Biochemist: The target is antibiotic biosynthesis monooxygenase from Rhodobacterales.

Target sequence: MFARITPFQLKPGTTDAAMAKADELKPKIMGLPGMQAFTVAADENGKGYTIAVGESRETSDGNMEQARAIWGEMAEFLAEMPTPEGYDRVRHWDN

Starting minibinder: SEEEIDEAREYFEAEFREVERSDDPEAPKELARSILDYLIRNGGEDPELLAHLFYLGELARRKAR

Here is the predicted structure of the unmutated complex.
């Protein structure tokens, strides 16, 4: 497993609209090669994280171009350019 | 249009090369902001361009700290 975690900051007052846009993008996000789980979380101030858990570093790196295009569709909500961080030690537990 | 897409790609690639050579701490911040502003106006136009510009913005943002 490999996780790509992206801290982000949304423009003031745009959190609900950004989450609705993320809902629209769900098929594209979950269709990325090797995607196993995806979480987006944000607070009322627009601070948040995406957590993308994929099969491997290789599949996650291989989908970066497609992932960036999806991020480009979120640009209207972003107050600053986000930067993803990669992790190769991952524990993901579902109920 | 394709001509506008090619012009945008060339412009931001050239700007990024200038930022890489620059010691001005504001240059990468300004570039990351201008890329984001462009994406805001032109989101969804061409996925390959969006991906490339978002990547350049990431690099600029990391350089800016």
């Amino acid at each position: 497993m490999f996780a790509r975690i992206t801290p982000f900051q949304l423009k003031p007052g745009t959190t609900d609209a950004a989450m609705a846009k993320a809902d629209e993008l769900k098929p594209k996000i979950m269709g990325l090669p090797g995607m196993q789980a995806f979480t987006v979380a944000a607070d009322e101030n627009g601070k948040g994280y995406t957590i993308a858990v994929g099969e491997s570093r290789e599949t996650s790196d291989g989908n970066m171009e497609q992932a960036r295009a999806i991020w480009g569709e979120m640009a209207e909500f972003l107050a600053e350019m986000p930067t993803p961080e990669g992790y190769d030690r991952v524990r993901h537990w579902d109920n | 249009s394709e001509e506008e897409i090619d012009e945008a790609r060339e412009y931001f690639e050239a700007e990024f090369r200038e930022v890489e050579r620059s010691d001005d701490p504001e240059a990468p911040k300004e570039l990351a902001r201008s890329i984001l502003d462009y994406l805001i106006r032109n989101g969804g136009e061409d996925p390959e361009l969006l991906a490339h510009l978002f990547y350049l913005g990431e690099l600029a943002r990391r350089k800016a700290r």

Structural biologist: Every structure and binding effect we discuss is predicted rather than measured.

Biochemist: What happens on changing the binder's leucine 36 to phenylalanine and arginine 62 to tyrosine?

Structural biologist: That mutant is predicted to bind worse than the start. Leu36, on helix 2, nestles against the target's Ala75, Leu78, Glu80 and Met81, while Arg62, on helix 3, hydrogen-bonds to the target's Pro84 backbone. Aromatic rings may fit poorly, but neither substitution can be singled out.

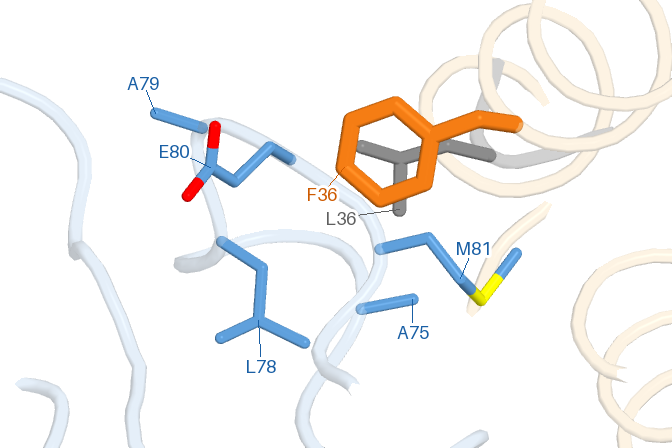
Leucine 36 to phenylalanine near target Leu78 and Met81, with the old side chain gray, the new orange and target residues blue. These views use one predicted model apiece and draw its polar contacts as dashes; a bond that most other predictions lack is treated as absent in the text.

Biochemist: And leucine 36 to phenylalanine with isoleucine 40 to leucine?

Structural biologist: Predicted binding is much weaker. Both original helix 2 residues rest against target Ala75, so reshaping them may crowd that spot, though the mutant cannot be placed reliably.

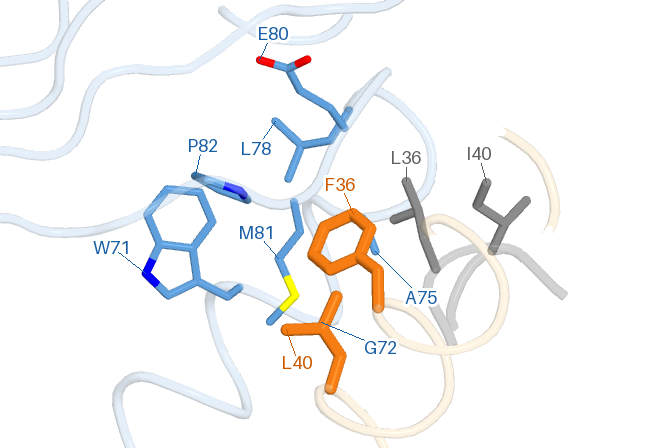
Leucine 36 to phenylalanine and isoleucine 40 to leucine, near target Ala75 and Met81.

Biochemist: What about glutamate 58 to aspartate with arginine 62 to glutamate?

Structural biologist: The pair is predicted to be very harmful. Glu58, on helix 3, forms a salt bridge with target Arg68, which the shorter aspartate may struggle to reach. Glutamate also cannot donate Arg62's hydrogen bond to the target backbone. Either could matter.

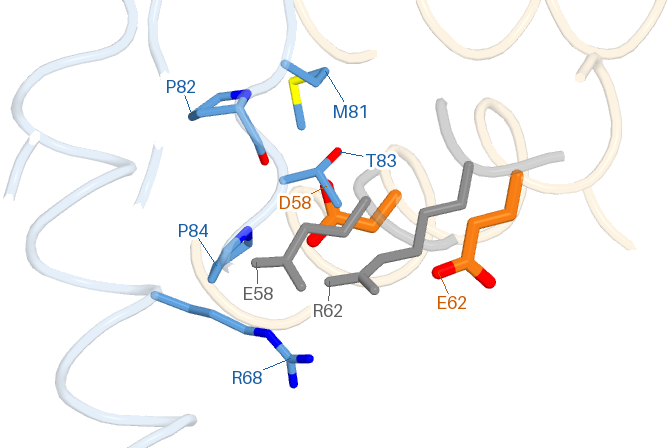
Glutamate 58 to aspartate and arginine 62 to glutamate, near target Arg68 and Pro84.

Biochemist: How does isoleucine 40 to aspartate fare?

Structural biologist: It is predicted to be strongly deleterious. No dependable bound structure emerges, but putting a charge against the methyl group of target Ala75, where isoleucine sits, is plausibly costly.

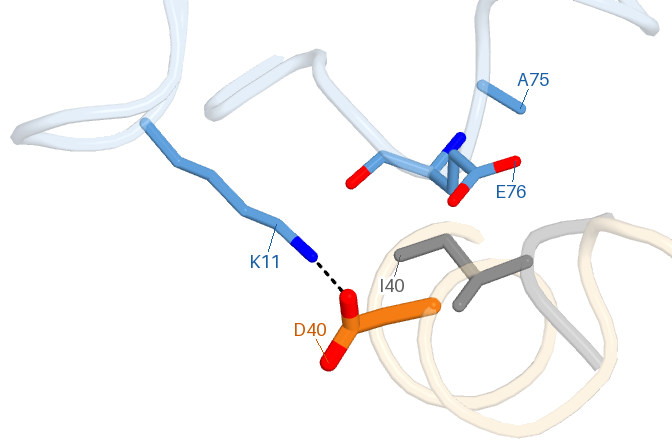
Isoleucine 40 to aspartate, beside target Ala75 and Glu76.

Biochemist: Suppose we combine alanine 51 to leucine with glutamate 58 to aspartate?

Structural biologist: Binding is expected to be far worse. Ala51, on helix 3, tucks against the target's Glu65, Arg68 and Ala69. Leucine may crowd them while aspartate strains the salt bridge to Arg68, but this mutant cannot separate those effects.

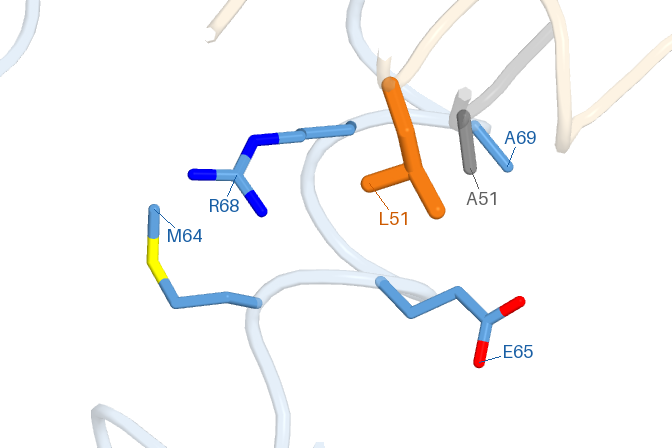
Alanine 51 to leucine, overlaid on the earlier design's pose near target Glu65, Arg68 and Ala69.

Biochemist: And glutamate 48 to arginine?

Structural biologist: It is predicted to bind much more weakly. Glu48, on helix 3, lies near the target's similarly charged Glu65, so reversing the charge looks attractive. The contacts don't explain the result, and the mutant's placement is uncertain.

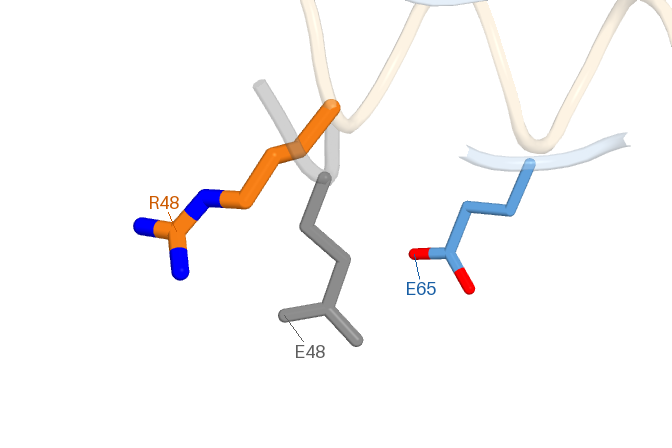
Glutamate 48 to arginine, with target Glu65.

Biochemist: What does leucine 39 to tyrosine do?

Structural biologist: It is predicted to be very harmful, so the start remains the running best. Leu39, on helix 2, only grazes the target's Ala75 and Met81. There may be no room for a ring, although no trustworthy complex shows this.

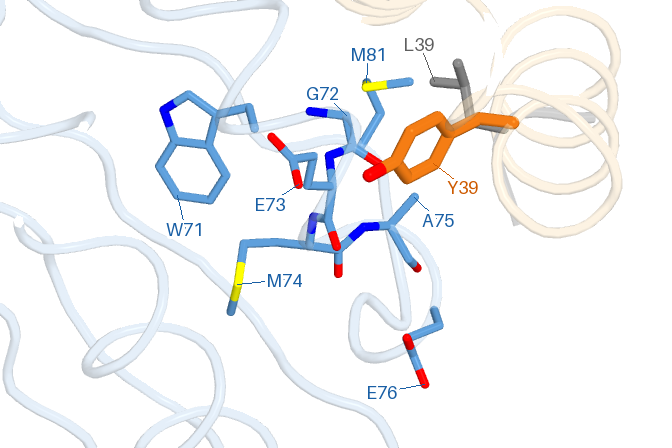
Leucine 39 to tyrosine, overlaid on the earlier design's pose near target Ala75 and Met81.

Biochemist: How about leucine 50 to serine?

Structural biologist: This mutant is predicted to bind better and becomes the running best. Leu50, on helix 3, brushes the target's Arg68 and Ala69, whereas serine makes no lasting contact. No new interaction accounts for the gain, though a small polar residue may suit this edge.

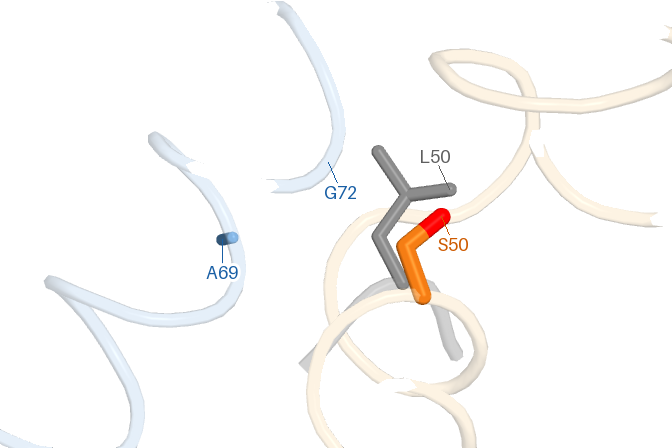
Leucine 50 to serine, near target Ala69 and Gly72.

Biochemist: Keeping Ser50, what about isoleucine 40 to glycine?

Structural biologist: It is predicted to bind much more tightly and is carried forward. Isoleucine presses against target Ala75, while glycine only skims Ala75 and Glu76. Removing bulk, without adding a charge as aspartate does, may let helix 2 settle better against the target's helix.

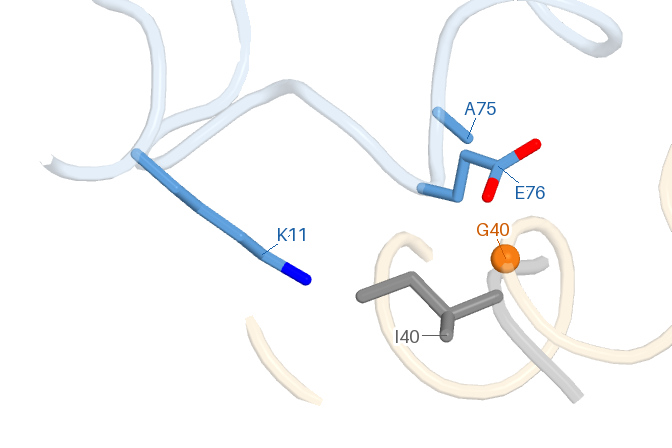
Isoleucine 40 to glycine, beside target Ala75 and Glu76.

Biochemist: And adding phenylalanine 54 to methionine with arginine 61 to isoleucine?

Structural biologist: Together these helix 3 substitutions are predicted to be beneficial, and both join the running best. Met54 keeps phenylalanine's contacts with the target's Arg68, Trp71, Met81 and Pro82, and trades Leu78 for Gly72. Ile61 retains target Thr83 but gives up arginine's salt bridge to Glu80 and its contacts with Met81. Elsewhere, binder Ala32 now meets target Met81, and binder Arg62 pairs with target Glu85, while binder Glu58 leaves target Pro84. Flexible methionine may fit this largely nonpolar patch better, but the credit belongs to the pair.

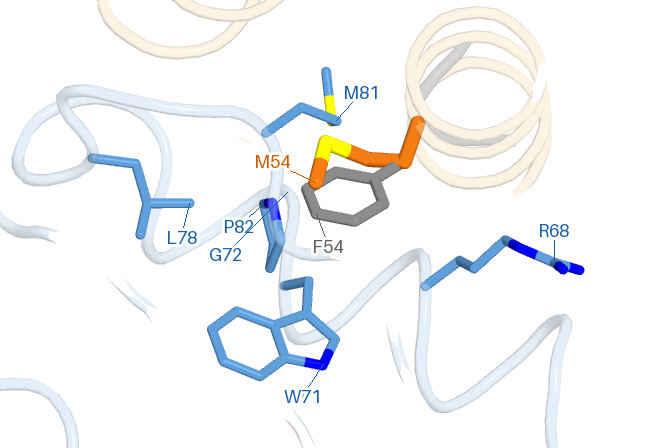
Phenylalanine 54 to methionine, among target Arg68, Trp71, Met81 and Pro82.

Biochemist: What follows from arginine 33 to isoleucine with glycine 57 to leucine?

Structural biologist: Predicted binding is far worse than for the running best. Arg33, on helix 2, hydrogen-bonds to the backbone of target Ala79, which isoleucine's side chain cannot do. Gly57, on helix 3, lightly touches target Met81, where leucine might clash. Either could be responsible.

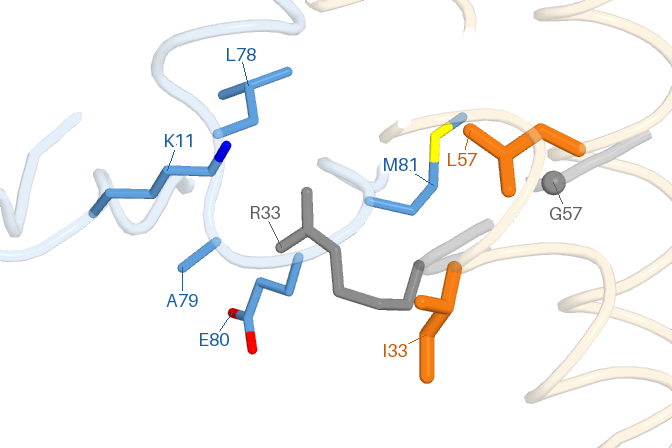
Arginine 33 to isoleucine and glycine 57 to leucine, near target Ala79 and Met81.

Biochemist: And arginine 62 to asparagine?

Structural biologist: That is predicted to be neutral, and Arg62 stays. Asparagine loses the hydrogen bond to target Pro84 and the salt bridge to Glu85, and scarcely reaches Thr83. Binder Glu58 regains its contact with Pro84, which may compensate, or those polar links may simply add little.

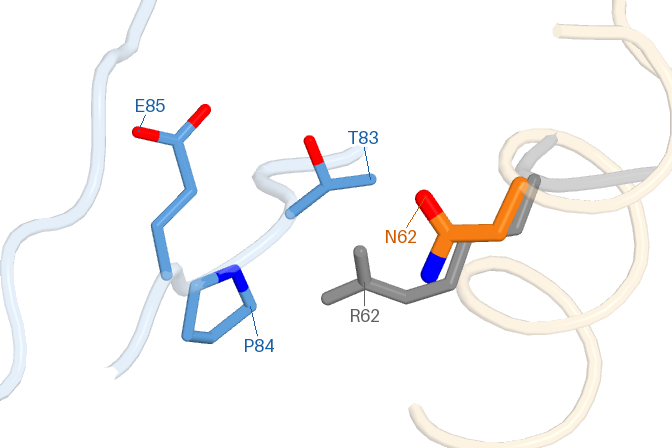
Arginine 62 to asparagine, alongside target Thr83, Pro84 and Glu85.

Biochemist: What does alanine 51 to leucine do by itself?

Structural biologist: It is predicted to bind more weakly. Leucine still meets the target's Glu65 and Arg68 but loses Ala69, and binder Glu48 is no longer close to Glu65. The extra bulk may nudge this end of helix 3 away.

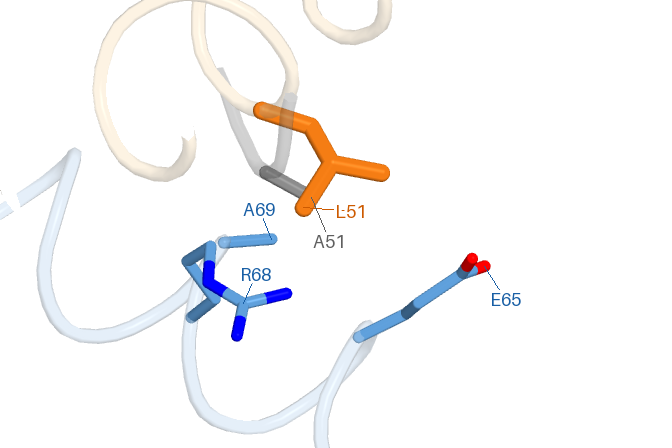
Alanine 51 to leucine, with target Glu65, Arg68 and Ala69.

Biochemist: How about tyrosine 55 to lysine?

Structural biologist: It is predicted to be harmless, though it isn't kept. Either side chain lies along target Arg68 from helix 3. Lysine brings like charges together, while binder Arg65 gains packing against target Thr83. The ring appears dispensable.

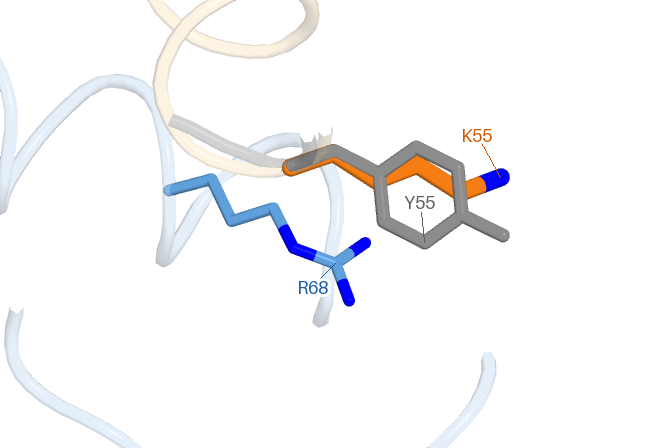
Tyrosine 55 to lysine, beside target Arg68.

Biochemist: And glycine 40 to asparagine with methionine 54 to tyrosine?

Structural biologist: The combination is predicted to be deleterious. Asn40 makes fuller contact with the target's Ala75 and Glu76, but Tyr54 loses target Gly72 and Pro82. Binder Ile35 also parts from target Met81, and binder Arg62 from target Thr83 and Glu85. Added bulk at either position may unseat the helices.

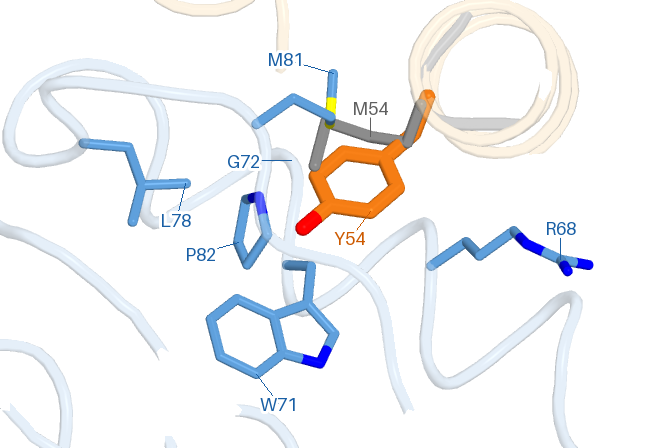
Methionine 54 to tyrosine, among target Trp71, Gly72, Met81 and Pro82.

Biochemist: What about the binder's arginine 65 to threonine?

Structural biologist: The predicted effect is neutral, leaving the running best unchanged. This terminal loop residue loses its hydrogen bond to target Thr83, while binder Arg33 gains packing against target Ala79. A bond from a chain end may be worth little.

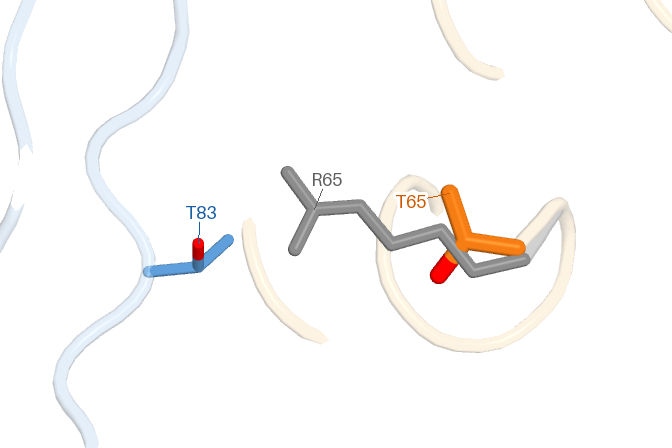
Arginine 65 to threonine, near target Thr83.

Biochemist: Which design comes out best overall?

Structural biologist: The one carrying Gly40, Ser50, Met54 and Ile61, which is predicted to bind far better than the start.

Its sequence: SEEEIDEAREYFEAEFREVERSDDPEAPKELARSILDYLGRNGGEDPELSAHLMYLGELAIRKAR

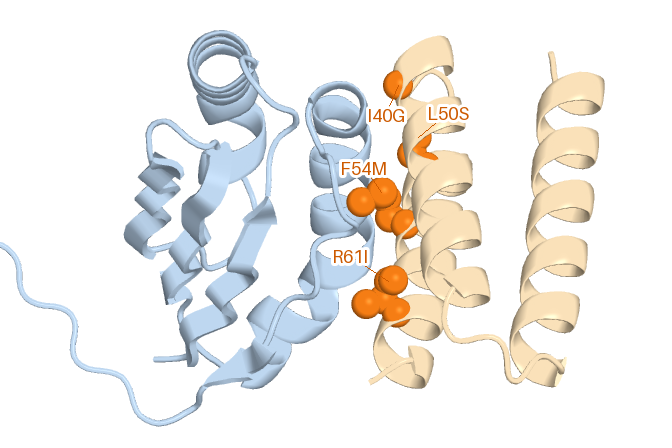
The whole final complex, with the target pale blue, the binder pale orange and side chains that differ from the start as orange spheres.

Biochemist: So what does this target want from a binder?

Structural biologist: The predictions favor a nonpolar center, with the binder's Ala32, Ile35, Leu36 and Met54 gathered around target Met81, and Met54 also reaching target Trp71. Nearby, binder Ile61 rests on target Thr83, though its support comes only jointly with Met54. Binder Glu58 pairs with target Arg68, and binder Arg33 bonds to the target's Ala79 backbone. Both long polar side chains seem worth keeping, on evidence from double mutants alone.

The predictions also favor small residues facing the target's helix: glycine at binder position 40, serine at 50 and alanine at 51. Positions 55, 62 and 65 each tolerate a polar replacement. They disfavor aspartate at 40, tyrosine at 39, leucine at 51 and arginine at 48, and, less certainly, phenylalanine at 36.